Scientist: This site on phenol hydroxylase from Hyphomicrobiales mixes acidic side chains, histidines and exposed hydrophobic groups across loops, strands and a helix. How can an antibody Fv cover the greasy parts while satisfying the polar ones?

The target sequence is: MHHANYPHQFDKEQPSHAFSIPREGELAKLFQQAFPEGYFDETHKEWRIDWDHTQFPDQGQRIEAFATAHDLEVLHRY

The starting Fv is: VH: QVQLQQSGPELVRPGVSVKISCKGSGYTFATSQLHWVKQSHAESLEWIGVIDTRVRETNYNQKFKDKATMTVDISSSTAYLELARLTSEDSAIYYCARTKGYLFSFDYWGQGTLVTVSS VL: DIVMTQTPKFLLVSAGDKVTITCKASQSTGHYVTWYQQKPGQSPKLLIYYGYTRAAGVPDRFTGSGYGTDFTFTISTVQAEDLAVYFCQQVFTEQKTFGGGTKVEIK

Predicted starting complex, target first:
């Protein structure tokens, strides 16, 4: 499908988690260590993780652990 | 124990507004998004919208954009749904529900608030 | 909006029977389908998320499967306490649409 063939070009077609963390700094470094599959969303200025339970079965646990350790809200994006 | 405690039933006349509440306890209220859901019949659930509890950003189902207003008061851990210009079509049970962590599904629901609109 | 078409609307079964409920989405939702149980007089309860994953404490007799547009929910050996309305929900988009529900009654 046209939308399915172009991930992220068609914003909000992939359930994702996000943390409101600046692009740089200590917390951004910790995010990248915890989520090698994560990326920075330049449009919303957030660090994002596309939810893929099949490829990353531990992803939910890592998200909850990171949020708890750093007192962060887990944001839901689409 | 996570709990979402909603305000009691409302019996109202057409044309007025009603404001129902949803108080969260047993978790950090500002770390979860709250959703509102309308149940008109036993087999009819409709998503009304979501409010971000910390930043108070909202997103509404277009069907409810001119009907519903969602707000939060973080200091009391309470969310509110206001329904305007009520008609008999608005008679339903209204639920609050949360998502938290990686789950996009509603893991806890309030007990529901019955709204009855009668002439 | 993604329309979720849930069938059947009603099942009358005997204890021990297998119950099968289907949801068809109007466009692909990947694995992002949820199943809820609503017992009489109660709020909905999360049973299955991500198409096939049981929530904590949910008995093994409840299973989900499917991908894309076709989803199935099964109760392998229905018990008297399973009398409820069951709903699917897509969570692929923010406009989280529900199926029309299936009422399960036990003879």
């Amino acid at each position: 499908m046209h939308h399915a063939n172009y991930p992220h070009q068609f914003d909000k077609e992939q359930p994702s988690h996000a943390f409101s963390i600046p692009r740089e700094g200590e917390l951004a470094k910790l995010f990248q260590q915890a989520f090698p599959e994560g990326y920075f969303d330049e449009t919303h200025k957030e660090w994002r993780i596309d939810w893929d339970h099949t490829q990353f079965p531990d992803q939910g646990q890592r998200i909850e652990a990171f949020a708890t350790a750093h007192d962060l809200e887990v944001l839901h994006r689409y | 124990q996570v709990q979402l405690q909603q305000s009691g039933p409302e019996l109202v006349r057409p044309g007025v507004s009603v404001k129902i509440s949803c108080k969260g306890s047993g978790y950090t209220f500002a770390t979860s998004q709250l959703h509102w859901v309308k149940q008109s019949h036993a087999e009819s659930l409709e998503w009304i919208g979501v409010i971000d509890t910390r930043v108070r950003e909202t997103n509404y189902n277009q069907k409810f954009k001119d009907k519903a207003t969602m707000t939060v008061d973080i200091s009391s851990s309470t969310a509110y749904l206001e329904l305007a210009r009520l008609t008999s079509e608005d008679s339903a049970i209204y639920y609050c529900a949360r998502t938290k962590g990686y789950l996009f599904s509603f893991d806890y629901w309030g007990q529901g608030t019955l709204v009855t609109v009668s002439s | 909006d993604i329309v979720m078409t849930q069938t059947p609307k009603f099942l009358l079964v005997s204890a021990g029977d297998k119950v099968t409920i289907t949801c068809k989405a109007s466009q692909s939702t990947g694995h992002y389908v949820t199943w809820y149980q609503q017992k009489p007089g109660q709020s909905p309860k999360l049973l299955i998320y991500y198409g096939y994953t049981r929530a904590a404490g949910v008995p093994d007799r409840f299973t989900g499967s499917g991908y894309g547009t076709d989803f199935t929910f099964t109760i392998s050996t229905v018990q008297a306490e399973d009398l409820a309305v069951y709903f699917c929900q897509q969570v692929f988009t923010e406009q989280k649409t529900f199926g029309g529900g299936t009422k399960v009654e036990i003879k």

Colleague: Every structure and outcome we discuss is computed, and none is measured. Numbering is sequential along each chain. Residues marked VH or VL belong to the binder, and all others to the target. We compare each mutant with the parent, the best design so far.

Scientist: Do VH Y102D and VH F104Q together make the association less stable?

Colleague: Yes, it is predicted to be far less stable. In the parent's CDR-H3, VH Tyr102 rests against target His17, Gly60, Ile63 and Glu64, while VH Phe104 contacts a patch including Pro15, Trp51, His76 and Tyr78. The mutant has no reliable placement. Smaller polar groups probably cannot cover these surfaces, though the two effects are inseparable.

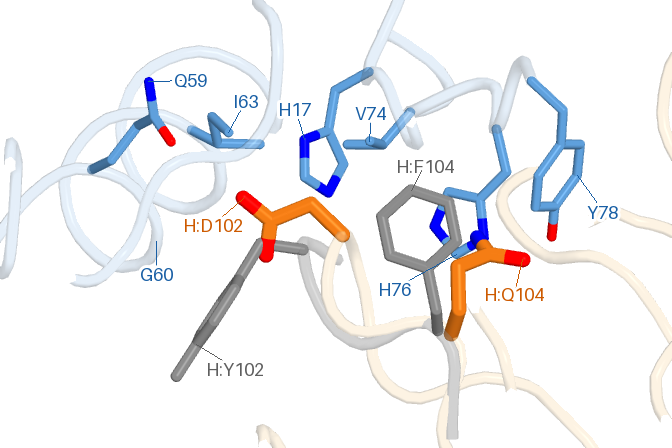
VH Y102D and F104Q overlaid on the parent's pose near target His17, Ile63, His76 and Tyr78, with old side chains gray, new ones orange and the target blue. The close-ups each come from a single predicted structure, whose polar contacts are dashed; only those that persist from model to model count as bonds in the text.

Scientist: True or false: VL E94D would outperform the parent.

Colleague: False, it is predicted to underperform badly. VL Glu94 in CDR-L3 lies against target Tyr78, and with Asp the docking becomes uncertain. The charge is preserved, so the shorter reach may matter, but one contact hardly explains so large a drop.

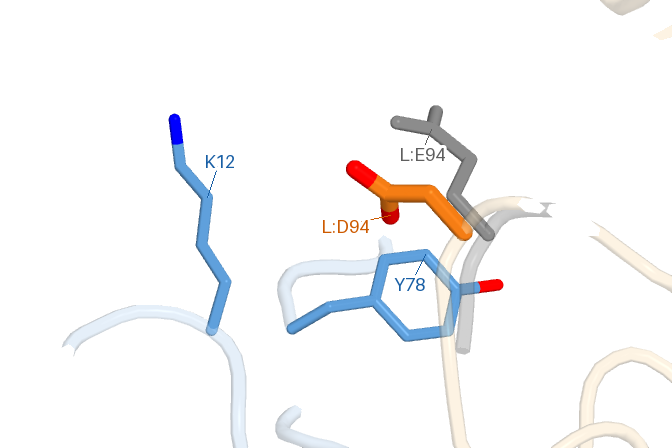
VL E94D overlaid on the parent's pose, with target Lys12 and Tyr78.

Scientist: If you tried VH Y102R with VL F92A, what would you anticipate?

Colleague: A steep predicted decline. Besides replacing the VH Tyr102 ring, this removes VL Phe92 from target Glu13 and Pro15, and no dependable complex emerges. Aromatic faces suit proline and other nonpolar surfaces, so either loss could be responsible.

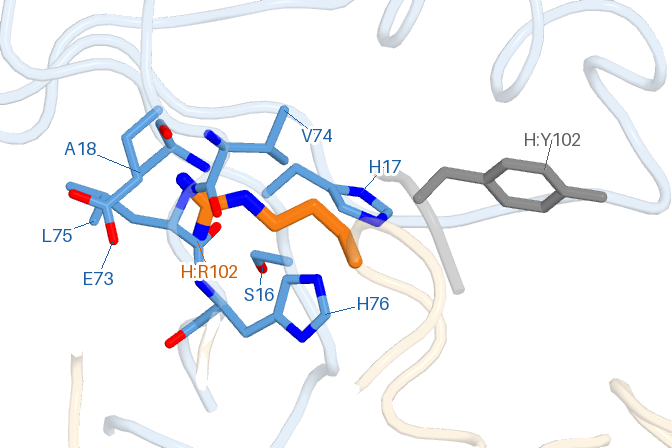
VH Y102R overlaid on the parent's pose, near target His17, Val74 and His76.

Scientist: Explain what VH G101H does to binding.

Colleague: It leaves predicted binding about unchanged, so the parent stays. The backbone of VH Gly101 hydrogen-bonds to target His76, whereas the histidine only grazes Glu64 and His76. The pose shifts: VH Gln33 gains contacts with Leu75 and His76, while VH Phe104 leaves Trp51 and Tyr78. Gains and losses seem to cancel.

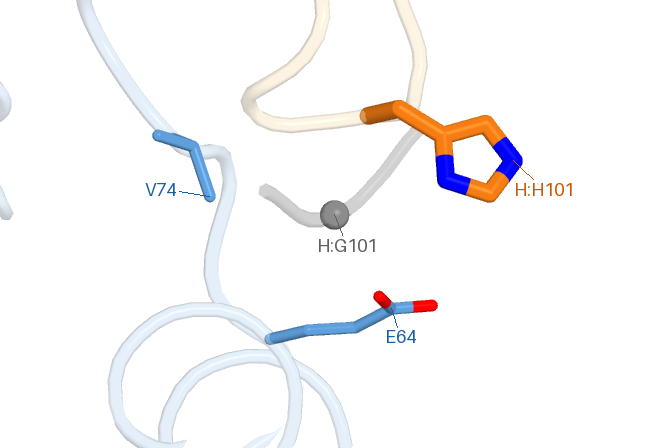
VH G101H beside target Glu64 and Val74.

Scientist: Gain, loss or no change from VH G101T?

Colleague: A predicted loss. The glycine's backbone bond to target His76 gives way to an uncertain pose. Size alone cannot explain it, since histidine is tolerated. Perhaps threonine's branching next to the backbone suits this loop poorly.

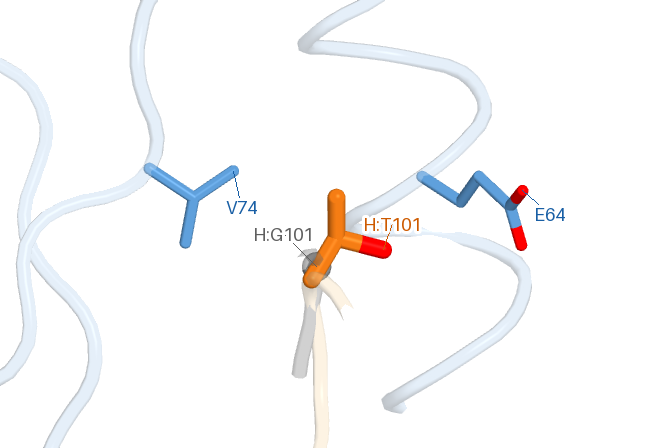
VH G101T beside target Glu64 and Val74.

Scientist: What happens when the binder carries VH A30S and VH D52Y?

Colleague: Binding is predicted to improve, and this becomes the parent. VH residue 30 only brushes target Glu73, as either Ala or Ser. In CDR-H2, VH Asp52 puts a negative charge near that same glutamate, whereas Tyr lies against Glu73 and Leu75 and hydrogen-bonds to the His76 backbone. Neighboring VH residues also engage Leu72 and Glu73, although VL Tyr32 loses two hydrogen bonds. Replacing repulsion with packing is a plausible cause, but neither change is tested alone.

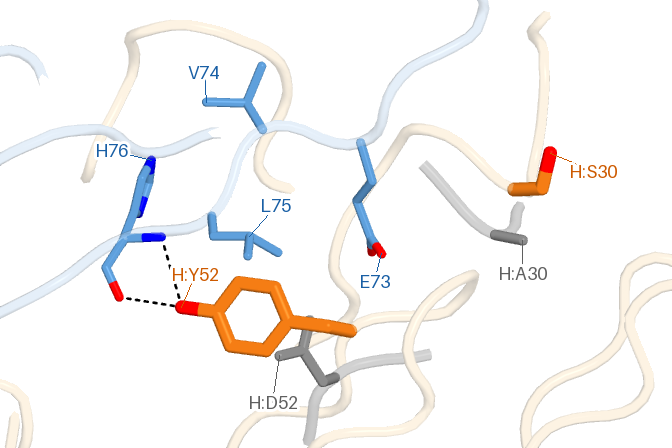
VH D52Y and A30S, with target Glu73, Leu75 and His76.

Scientist: Do VL Y50S and VL Y52T make the association less stable?

Colleague: No, predicted stability is about the same, and we keep the parent. In CDR-L2, VL Tyr50 contacts target Trp51 and His53, and VL Tyr52 skims His53. Neither replacement keeps a lasting contact, which suggests these rings contribute little.

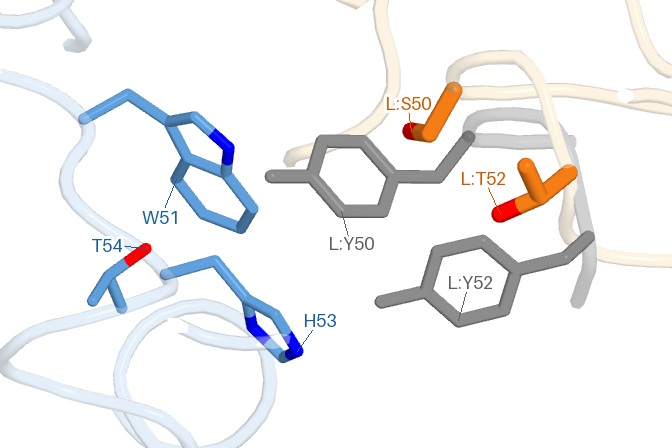
VL Y50S and Y52T, with target Trp51, His53 and Thr54.

Scientist: True or false: VH E57L would beat the parent.

Colleague: False, it is expected to fall far short. VH Glu57 in CDR-H2 forms a salt bridge with target Arg77, despite sitting near Glu46. Leucine cannot pair with a charge, and the mutant finds no convincing pose. The bridge apparently outweighs the nearby repulsion.

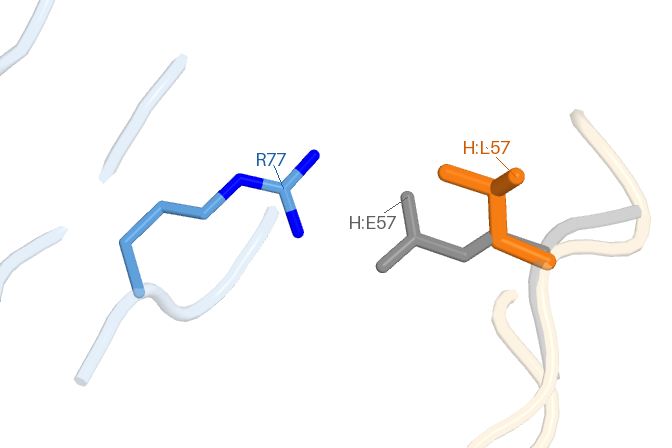
VH E57L overlaid on the parent's pose, with target Arg77.

Scientist: What would you anticipate from VH T31A with VH Y52W?

Colleague: A decline in predicted binding. VH Thr31 in CDR-H1 touches target Leu72, and alanine lets go. Tryptophan still covers Glu73 and Leu75 and lies against His76, but lacks the tyrosine's bond to that backbone. New contacts elsewhere, including VH Lys100 with Glu64, evidently do not compensate. Either change could be at fault.

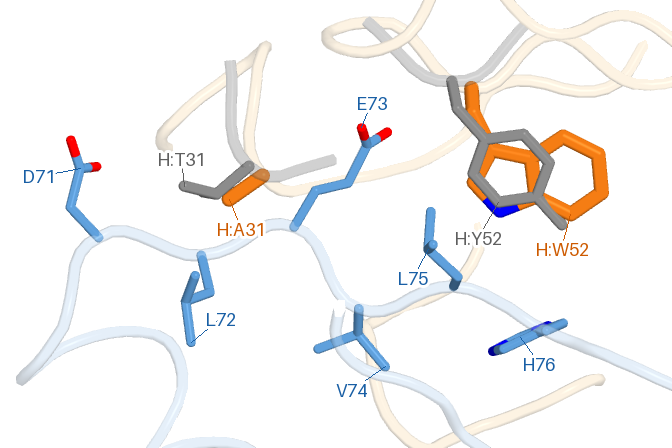
VH Y52W and T31A along target Asp71 through His76.

Scientist: Explain what VH Y52M does.

Colleague: It impairs binding in the prediction. Methionine keeps the contact with target Leu75 but loses both the Glu73 packing and the His76 backbone bond. With the tryptophan result, this suggests the position needs tyrosine's combination of ring and hydroxyl.

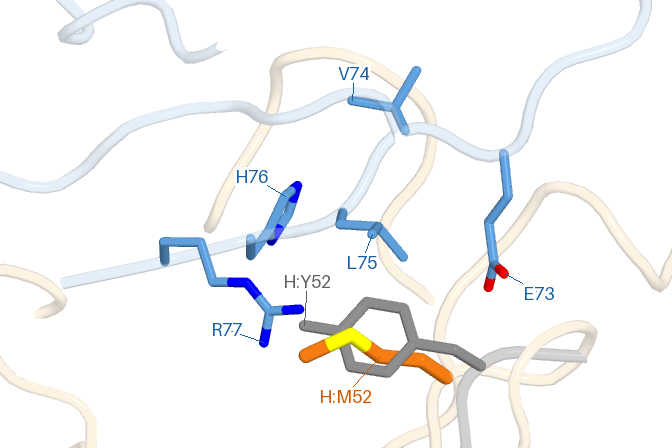
VH Y52M along target Glu73 through Arg77.

Scientist: Gain, loss or no change from VH E57W?

Colleague: A large predicted loss. The salt bridge to target Arg77 goes, and the binder cannot be placed reliably. Tryptophan can stack on arginine in principle, but here it fails as leucine does, pointing to a need for the carboxylate.

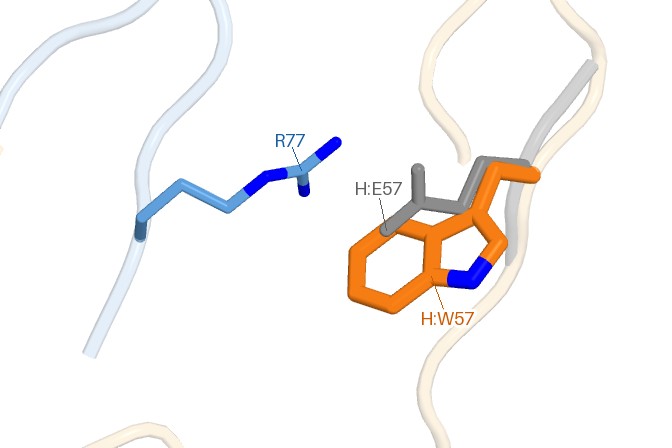
VH E57W overlaid on the parent's pose, with target Arg77.

Scientist: What happens with VH T53R?

Colleague: Predicted binding deteriorates sharply. VH Thr53 in CDR-H2 bonds to target Glu73 through its backbone, and the arginine mutant has no settled pose. Opposite charges might seem attractive, but a long side chain may disturb the loop. The contacts leave the cause open.

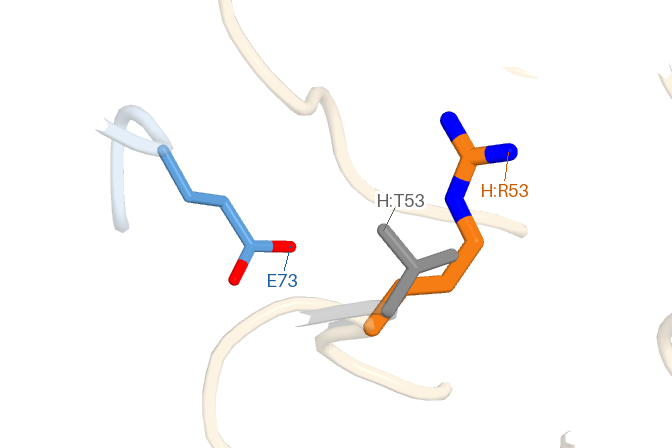
VH T53R overlaid on the parent's pose, with target Glu73.

Scientist: Does VH T31R make the association less stable?

Colleague: No, it is predicted to become more stable, and the mutant is the new parent. Like threonine, arginine contacts target Leu72, but it also lies along Asp71 and forms a salt bridge with it. Its length and charge probably suit this acidic loop. Elsewhere, VL Tyr32 regains its hydrogen bonds, while VH Tyr102 loses some packing.

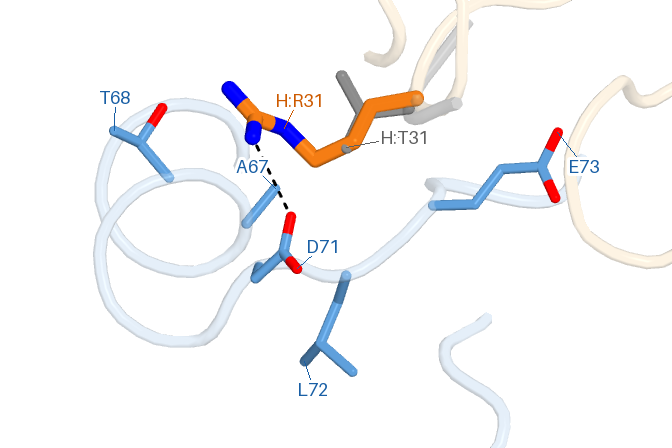
VH T31R near target Asp71, Leu72 and Glu73.

Scientist: True or false: VH V55S with VL Y32L would outperform the parent.

Colleague: True, by prediction, and both changes carry forward. VH Val55 touches target Leu75 and bonds to Glu73 through its backbone. Serine gives up Leu75 but adds a second hydrogen bond to Glu73. In CDR-L1, leucine keeps only the Pro15 contact of VL Tyr32, losing Gln14 and Trp51, while VL Phe92 picks up Gln14. A hydroxyl suits a carboxylate and leucine suits proline, but the credit cannot be divided.

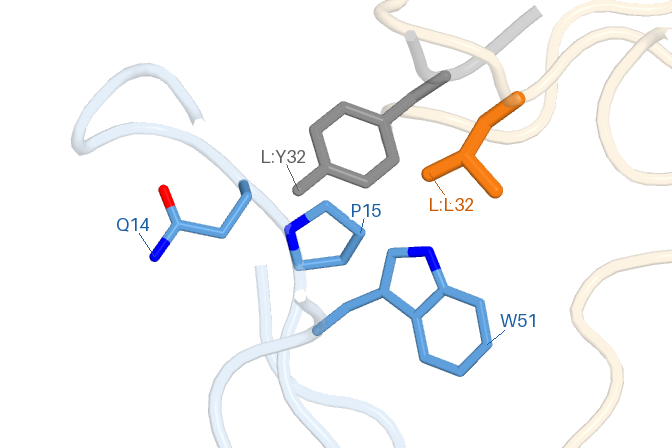
VL Y32L, with target Gln14, Pro15 and Trp51.

Scientist: And if you tried VH T53H with VH L103T?

Colleague: Predicted binding declines. Histidine retains the backbone bond to target Glu73, while threonine loses the faint contact of VH Leu103 with His76. VH Ser55 also loses its extra bond to Glu73, and VH Lys100 leaves Glu64. Small loop rearrangements may be responsible, arising from either change.

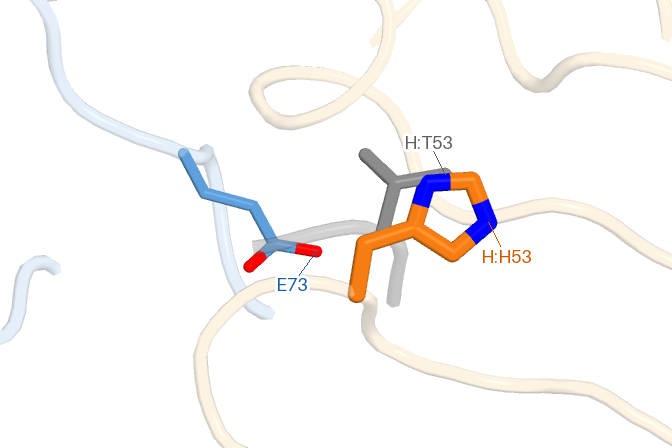
VH T53H beside target Glu73.

Scientist: Which design comes out best overall?

Colleague: The one carrying VH A30S, T31R, D52Y and V55S with VL Y32L. It is predicted to bind far better than the starting Fv, with a confidently modelled interface.

Its sequence is: VH: QVQLQQSGPELVRPGVSVKISCKGSGYTFSRSQLHWVKQSHAESLEWIGVIYTRSRETNYNQKFKDKATMTVDISSSTAYLELARLTSEDSAIYYCARTKGYLFSFDYWGQGTLVTVSS VL: DIVMTQTPKFLLVSAGDKVTITCKASQSTGHLVTWYQQKPGQSPKLLIYYGYTRAAGVPDRFTGSGYGTDFTFTISTVQAEDLAVYFCQQVFTEQKTFGGGTKVEIK

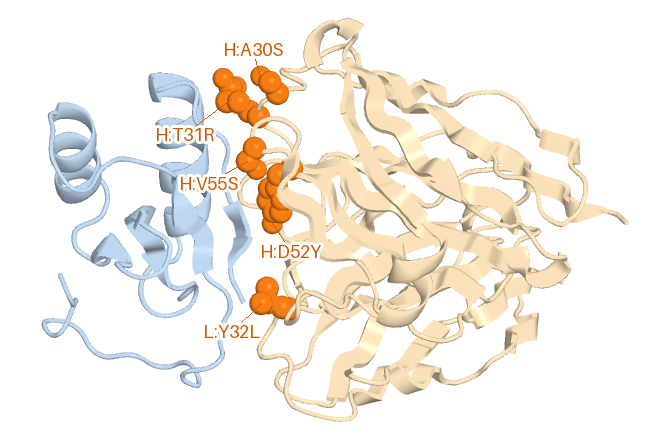
The final complex, with the target pale blue, the binder pale orange and side chains that differ from the start as orange spheres.

Scientist: So what does this target want from a binder?

Colleague: The predictions favor a close fit along target Asp71 through Tyr78. That means a long cation at VH 31 for Asp71, tyrosine at VH 52 for Glu73, Leu75 and the His76 backbone, and glutamate at VH 57 for Arg77. Thr at VH 53 and Ser at VH 55 suit Glu73, and VL Glu94 suits Tyr78.

They also favor keeping the rings of VH Tyr102, VH Phe104 and VL Phe92 over the surfaces around target Ile63, Trp51 and Pro15, though that evidence comes from paired changes. VL 32, 50 and 52 appear to tolerate losing theirs. Avoid an acid at VH 52, hydrophobic replacements at VH 57, arginine at VH 53, threonine at VH 101 and a shorter acid at VL 94.